Researcher: This site on a four helix bundle protein sets exposed hydrophobic side chains between basic residues on one side and a run of acids on the other. A binder has to cover the greasy patch while accommodating both kinds of charge. Ours is a nanobody, numbered sequentially rather than by an antibody scheme.

Target sequence: MMSYRNSEIWQLAKEQSNKIHFMSLKLPRFELYETGSQIRRSSKSMRSNIVEGYGRRSYKREYIRFLIFALASNDETRDHLDSLYETQSLKSKELYLELIELNDKLGKKLNLFIQSVERTQ

Starting nanobody: EVQLLESGGGEVQPGGSLRLSCAASGFTGRIKAMSWYRQAPGKQREWVSTITDRGRTFYAESVKGRFTISRDNAKNTLYLQMSSLRAEDTAVYYCAATIWELSIGGYHEYWGQGTLVTVKP

This is the structural model for those sequences.
């Protein structure tokens, strides 16, 4: 089967969401129902929206719509990462910086890809 | 329930300006994104612009530099400031909102009924 799995945006989203899942397991217990829950949801949403967009890629309007949702979810994930580090629920500077790097890279790639899709046809 | 009420459409000369509004009400979830679409007679509905819940904006190439999307969070109102209007901008403009609905555990998209913009030749 094709090929969203071969896309850099999906691979970055998968890596970010998986690392966030495992990071969230090490957060203080109260985060289970607070920002830990929210960041798991937002990071998985960015990944699923890339897949949803791909499935609709012959419809430019739908493809752009889902890619924008993916980028919005990536921005939400970034805000949650920053909040977790600022409040010291996420204590590891190394993990925080790693996740921020993935987040920034995905955001740039999504933005460029959305512009590319808009310009086709 | 959820209602999107557009206003501000009308007739304008080429080069003129209009501001469209879309008041959102009746939602219980978080608005993920709000968008403008348009449909000219005999054509398919096309995407115009989106603003996300974090304030990131996107524009179709055909309107970039001429249209500005914004929102007023206190009033839950979406705006589209249109300037340098051209005959090809004549269309029914639709407001759309993507909202997270806890009751269905997912996103749902709502549409307004549209407002007509006519740019006289």

Modeller: Every structure and binding outcome here is a computed prediction, with nothing measured at the bench. At the start, the binder's CDR2 lies across target residues from Ile68 to Asp79, CDR1 reaches the target's Ala72 and Glu76, and CDR3 meets its Arg41, Arg65 and Phe69.

Researcher: What does Arg54→Asp + Phe58→Lys + Glu109→Arg do to the binder?

Modeller: Arg54 and Glu109 form salt bridges with the target's Asp79 and Arg65 respectively, while Phe58 covers its Ile68, Leu71 and Ile114. Predicted binding is far weaker, and no reliable pose emerges. Two charge reversals and a lost aromatic ring could all contribute, but this variant cannot separate them.

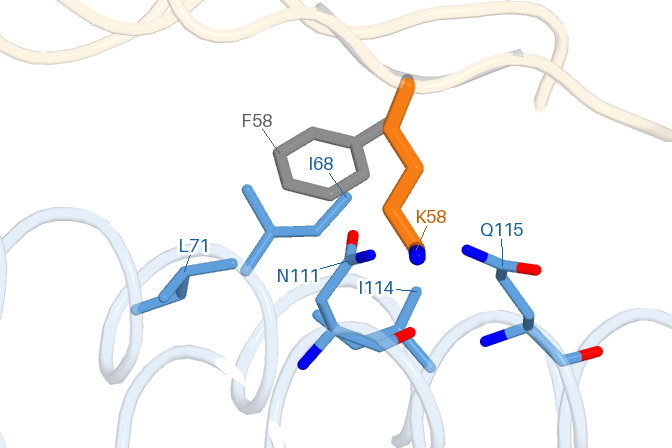
Phe58→Lys laid onto the earlier pose, with the old side chain gray, the new one orange, and target residues including Ile68, Leu71 and Ile114 blue. These views use one predicted model apiece and draw its polar contacts as dashes; the text follows the consensus of the predictions, so the two can differ.

Researcher: And Thr98→Ala, where the binder's CDR3 rests against the target's Phe69?

Modeller: That is predicted to improve binding, making this the best design so far. Alanine keeps the contact, and the binder's Lys32 now reaches Phe69 too. A smaller side chain may let the ring settle more comfortably.

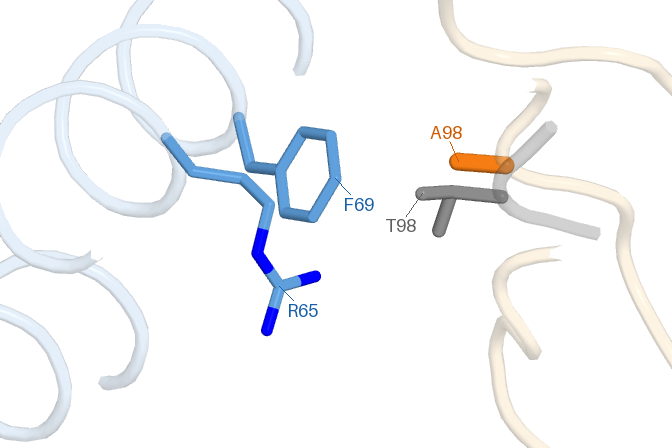
Thr98→Ala beside the target's Arg65 and Phe69.

Researcher: With Ala98 in place, what about Thr52→Glu + Arg54→Met + Tyr59→Asn in CDR2?

Modeller: Thr52 sits on the target's Ala72, Arg54 meets its Asp75, Glu76 and Asp79, and Tyr59 grazes its Glu118. By the model, this variant is much less likely to bind, and its placement is uncertain. Adding an acid and removing a base beside acidic residues is a plausible cause, though no single mutation can be blamed.

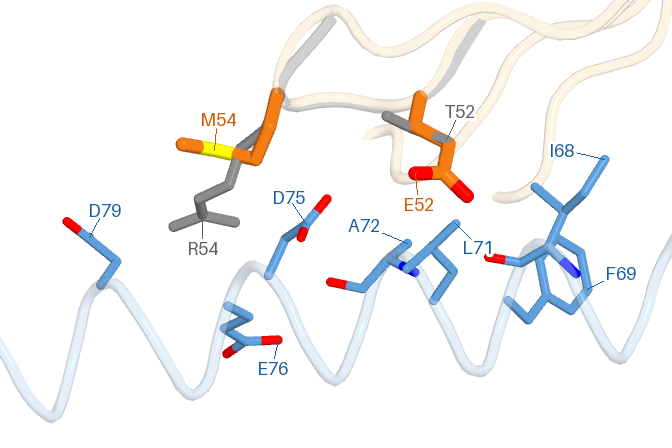
Arg54→Met and Thr52→Glu laid onto the earlier pose, near the target's Ala72, Asp75, Glu76 and Asp79.

Researcher: How does Phe58→Lys fare alone, replacing the CDR2 ring over the target's Ile68, Leu71 and Ile114?

Modeller: Predicted affinity is far lower than for the best design so far, with no dependable pose. Lysine probably cannot replace the ring's broad nonpolar surface, and burying its charge among these side chains would be costly.

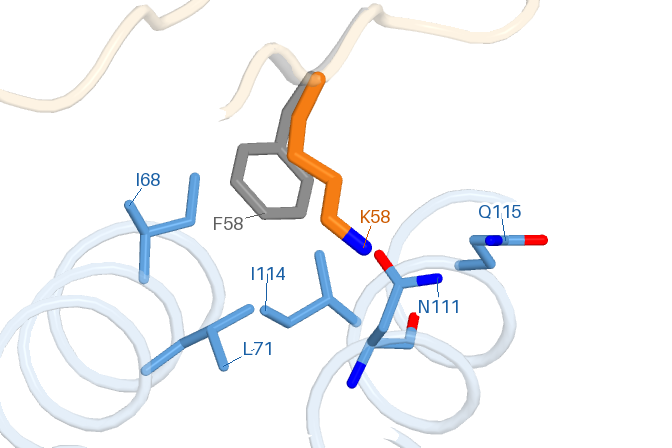
Phe58→Lys superimposed on the earlier pose, facing the target's Ile68, Leu71 and Ile114.

Researcher: What about Lys32→Leu in CDR1?

Modeller: The lysine touches the target's Phe69 and hydrogen bonds to its Ser73. The mutation is predicted to be harmless but brings no gain, so Lys32 stays. Leucine contacts the target's Phe69 and Ala72, while the binder's Arg30 takes over from Arg54 against target Glu76. Nonpolar packing may compensate for the lost hydrogen bond.

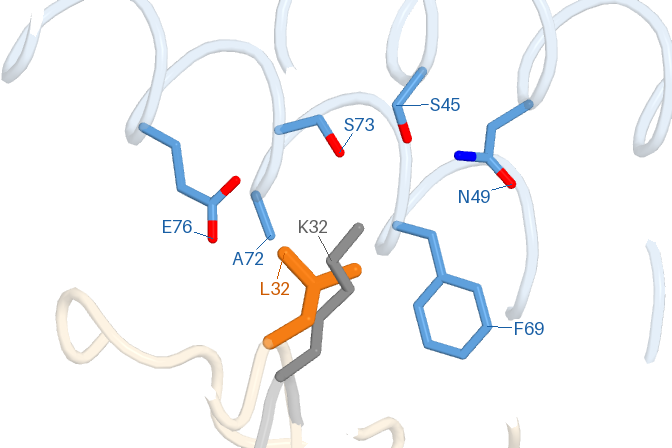
Lys32→Leu among the target's Phe69, Ala72, Ser73 and Glu76.

Researcher: In CDR2, Arg56 lies against the target's Leu71 and forms a salt bridge with its Asp75. What follows from Arg56→His?

Modeller: Much weaker predicted binding, and the model cannot place the nanobody with confidence. Histidine is shorter and mostly neutral, so it likely lacks both the reach and the charge for that pairing.

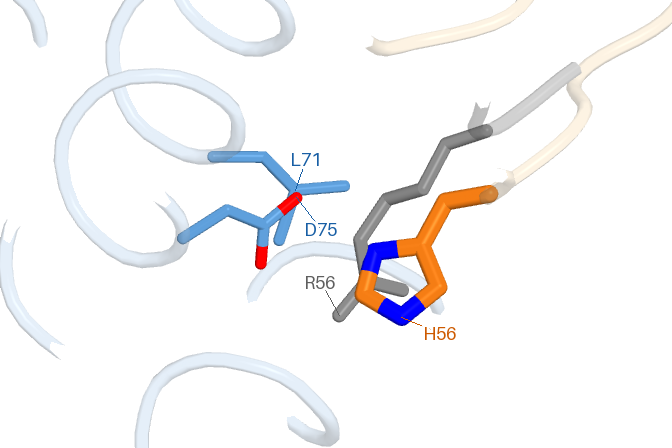
Arg56→His next to the target's Leu71 and Asp75.

Researcher: And Arg54→Asp by itself?

Modeller: This CDR2 arginine runs along the target's Asp75 and Glu76 and pairs with its Asp79. The reversal is predicted to be very harmful, leaving no convincing pose. A carboxylate facing three acids presumably turns attraction into repulsion.

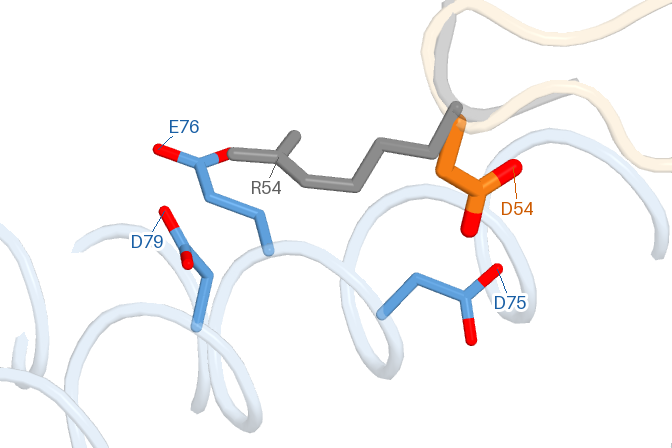
Arg54→Asp laid onto the earlier pose, by the target's Asp75, Glu76 and Asp79.

Researcher: Suppose the residue facing those acids is neutral, as in Arg54→Asn?

Modeller: Predicted affinity is again far lower. Asparagine hydrogen bonds to the target's Asp75, but the bridge to Asp79 is gone, and the binder's Lys32 loses target Phe69 and Ser73. Avoiding repulsion seems insufficient: the position appears to need arginine's charge, length or both.

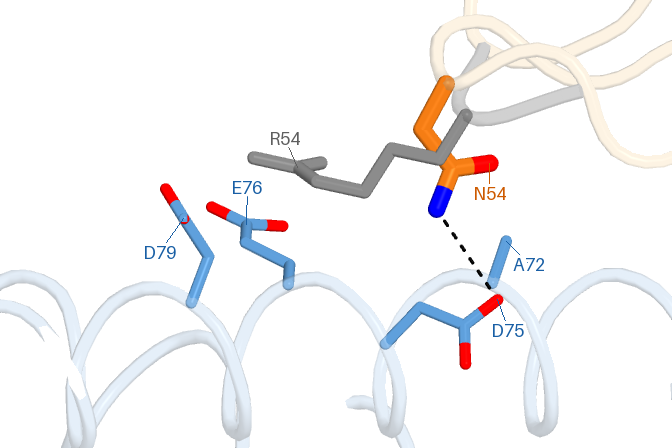
Arg54→Asn with the target's Ala72, Asp75, Glu76 and Asp79.

Researcher: Back in CDR3, what does Ala98→Leu do at the contact with the target's Phe69?

Modeller: It is predicted to impair binding severely, and no trustworthy pose remains. Alanine outperforms both threonine and leucine, which suggests that space is tight, however well leucine might otherwise suit an aromatic neighbor.

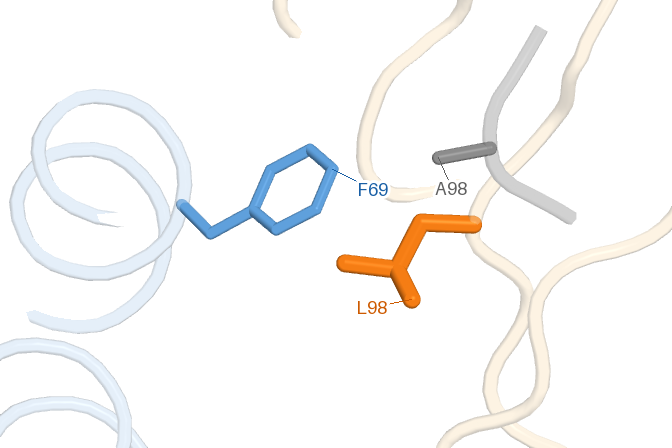
Ala98→Leu beside the target's Phe69.

Researcher: In the same loop, Glu109 leans on the target's Arg65 and forms a salt bridge with it. What about Glu109→Asp?

Modeller: Predicted binding is stronger, so Asp109 joins Ala98 in the best design so far. The salt bridge survives, and the binder's Tyr107 gains contact with target Phe69. Elsewhere, binder Asp53 comes near the like-charged target Glu76, and binder Arg56 loses its packing against target Asp75. The shorter acid may draw CDR3 into a better fit.

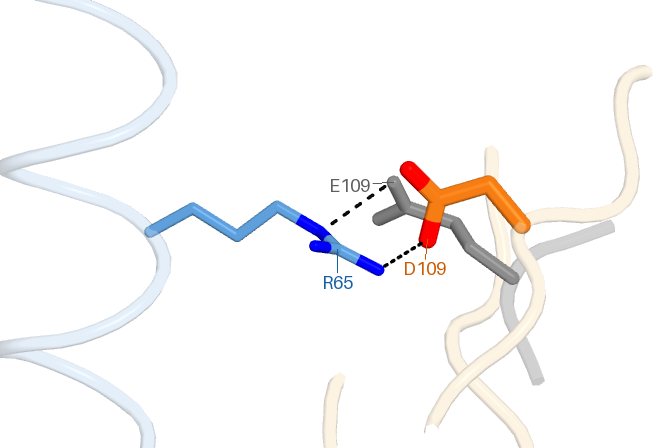
Glu109→Asp opposite the target's Arg65.

Researcher: From there, what happens with Lys32→Gly + Thr52→Pro + Tyr107→Glu, one in each CDR?

Modeller: Lys32 contacts the target's Phe69, Ala72, Ser73 and Glu76, Thr52 its Ala72, and Tyr107 its Phe69. The model rates this variant far less likely to bind. It adopts a different pose, with Glu107 pairing with target Lys19, Pro52 against target Glu101 and Gly32 skimming target Glu98. The combined losses probably undo the original fit.

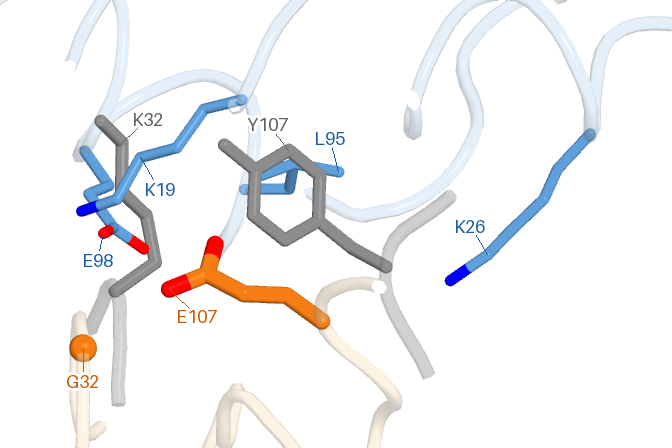
Tyr107→Glu and Lys32→Gly near the target's Lys19, Lys26, Leu95 and Glu98, with the old binder laid onto the new pose.

Researcher: What about Asp53→Ile, replacing the CDR2 acid that sits near the target's Glu76?

Modeller: On this background it is predicted to be very harmful, and the pose becomes uncertain. The contacts do not explain that, since removing a like charge should relieve repulsion.

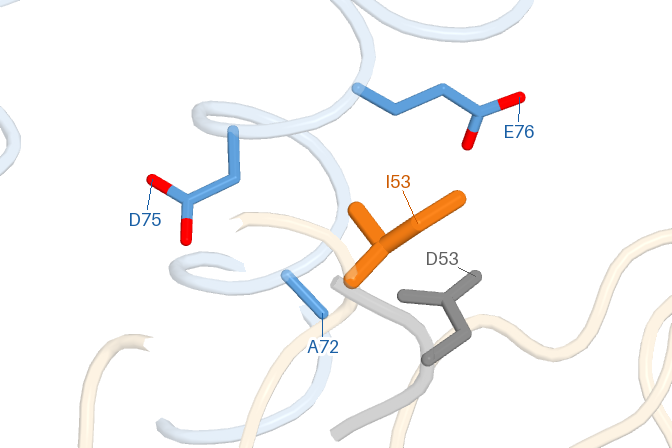
Asp53→Ile near the target's Ala72, Asp75 and Glu76.

Researcher: And Tyr107→Leu, where CDR3 meets the target's Phe69?

Modeller: Predicted affinity is much lower. Leucine still touches Phe69, but the binder's Lys32 loses its hold on the target's Phe69, Ala72 and Ser73. In this setting, tyrosine may help position the neighboring loop.

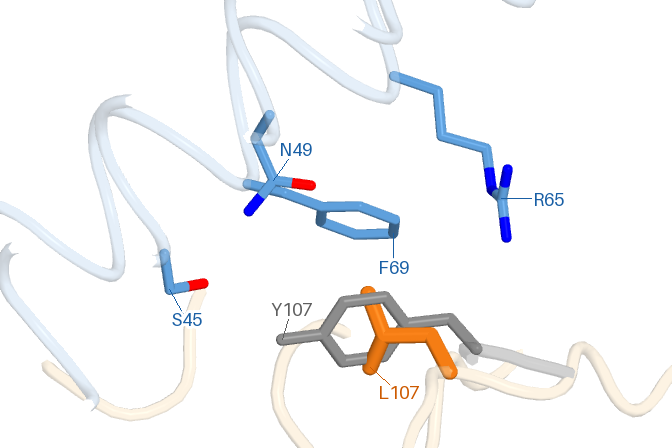
Tyr107→Leu with the target's Ser45, Asn49, Arg65 and Phe69.

Researcher: Arg30 in CDR1 only brushes the target's Glu76. How does Arg30→Glu do?

Modeller: It is predicted to impair binding. Glutamate finds no lasting partner, although the binder's Arg56 regains packing against target Asp75. Positive charge near the acidic patch may be useful even without close contact.

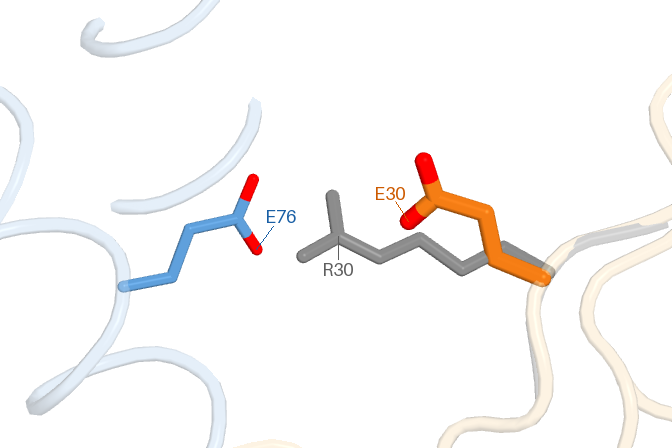
Arg30→Glu and the target's Glu76.

Researcher: What about Lys32→Glu in that loop?

Modeller: Lys32 has a salt bridge to the target's Glu76, alongside its contacts with Phe69, Ala72 and Ser73. Predicted binding is weaker with the reversal. The nanobody docks differently, with Glu32 pairing with target Lys19 close to target Glu98. Since leucine is tolerated here in an earlier design, repulsion from Glu76 is a likelier cause than a strict need for lysine.

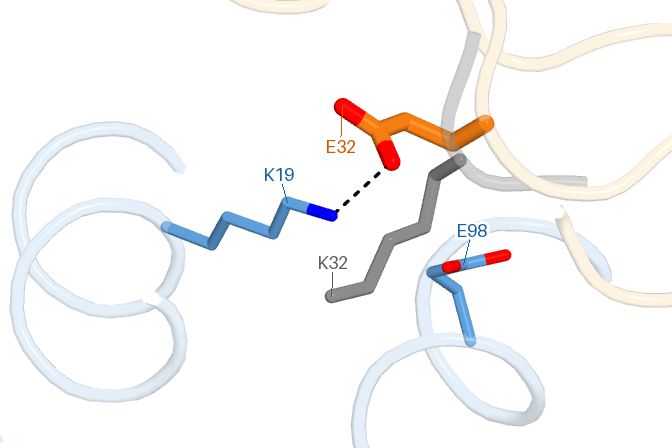
Lys32→Glu by the target's Lys19 and Glu98, with the old binder laid onto the new pose.

Researcher: How does Asp53→Ile + Gly106→Arg + Tyr107→Leu compare?

Modeller: In the best design so far, Asp53 is near the target's Glu76, Gly106 in CDR3 has no steady partner, and Tyr107 touches target Phe69. Predicted affinity is higher, and all three mutations are carried forward. The pose shifts: Ile53 lies against the target's Asp75 and Glu76, Leu107 meets its Phe69, and Arg106 just reaches its Glu52. Binder Arg30 gains a salt bridge to target Asp79, while binder Lys32 leaves target Phe69, Ala72 and Ser73 to lie on Glu76, near Arg41. Two of these mutations are predicted to be very harmful alone, so their effects seem to depend on the combination and its shifted pose.

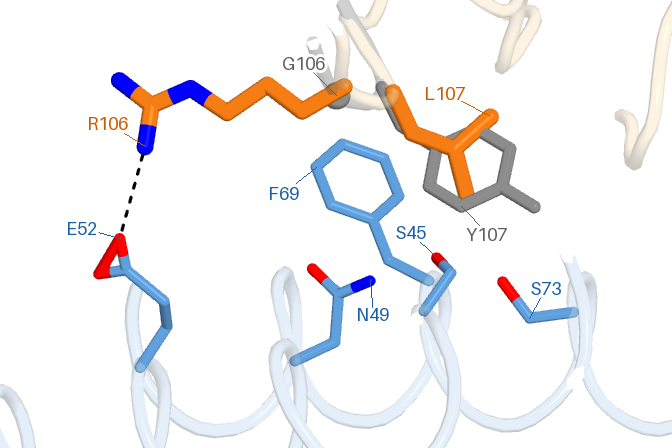
Tyr107→Leu and Gly106→Arg near the target's Glu52 and Phe69, with the old binder laid onto the new pose.

Researcher: On that design, what does Arg106→Ser do at the glancing contact with the target's Glu52?

Modeller: Predicted binding becomes far weaker, with no reliable pose. Arg106 therefore appears important in this combination. Its slight contact hardly explains so large an effect, though longer-range attraction or an influence on loop shape might.

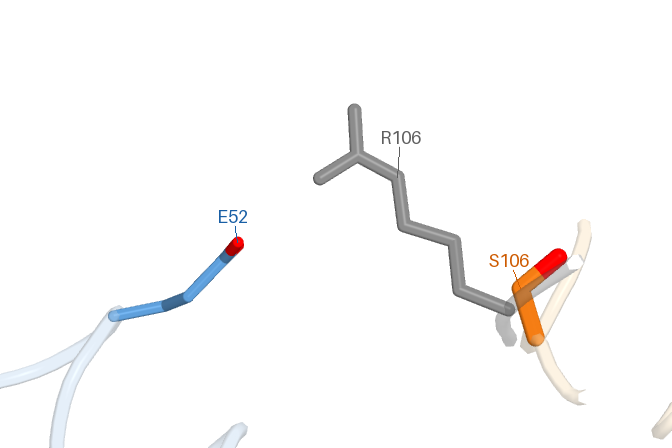
Arg106→Ser beside the target's Glu52.

Researcher: And Leu107→Arg, next door on the target's Phe69?

Modeller: That variant is much less likely to bind, by the model. Arginine touches the target's Phe66 and Phe69, but binder Ile53 loses target Asp75 and binder Trp100 loses target Arg41. A long, charged side chain here may push the rest of the interface out of position.

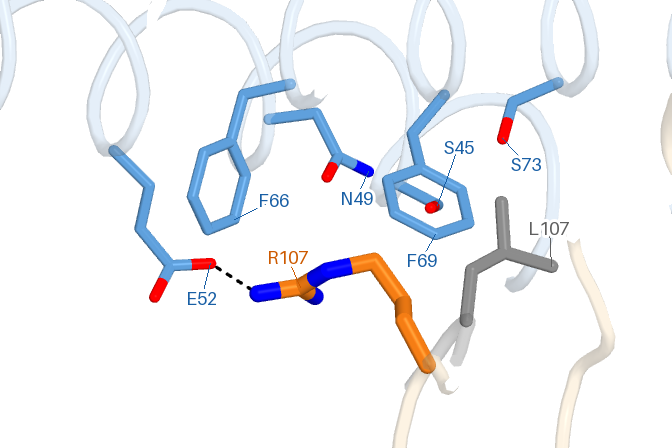
Leu107→Arg among the target's Glu52, Phe66, Phe69 and Ser73.

Researcher: Which design ranks highest overall?

Modeller: The one carrying Asp53→Ile + Thr98→Ala + Gly106→Arg + Tyr107→Leu + Glu109→Asp. Its predicted binding is far stronger than the starting design's, and its interface is modelled with confidence.

Its sequence: EVQLLESGGGEVQPGGSLRLSCAASGFTGRIKAMSWYRQAPGKQREWVSTITIRGRTFYAESVKGRFTISRDNAKNTLYLQMSSLRAEDTAVYYCAAAIWELSIGRLHDYWGQGTLVTVKP

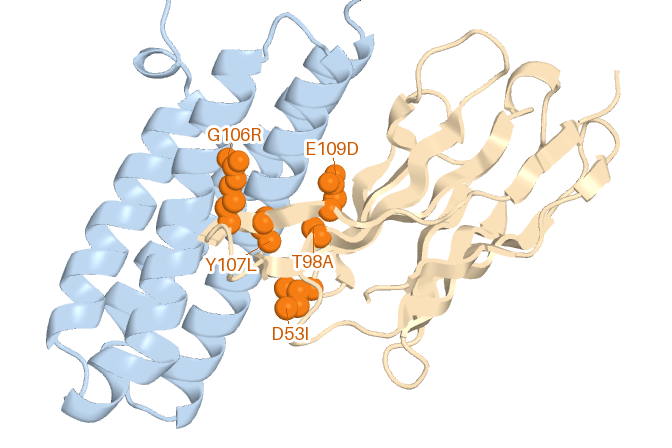
The whole final complex, with the target pale blue, the binder pale orange and side chains that differ from the start as orange spheres.

Researcher: So what does this target want from a binder?

Modeller: The predictions favor long, positive side chains facing the target's Asp75, Glu76 and Asp79, especially the binder's Arg54 and Arg56, supported by Arg30. For the hydrophobic patch, they favor binder Phe58 against target Leu71 and a small Ala98 against target Phe69. Opposite the target's Arg65, they prefer a short acid, Asp109. The binder's Ile53, Arg106 and Leu107 are favored as a set.

They argue against acids at binder positions 30, 32 and 54, shorter neutral replacements for the arginines at 54, 56 and 106, lysine at 58, bulk at 98 and arginine at 107.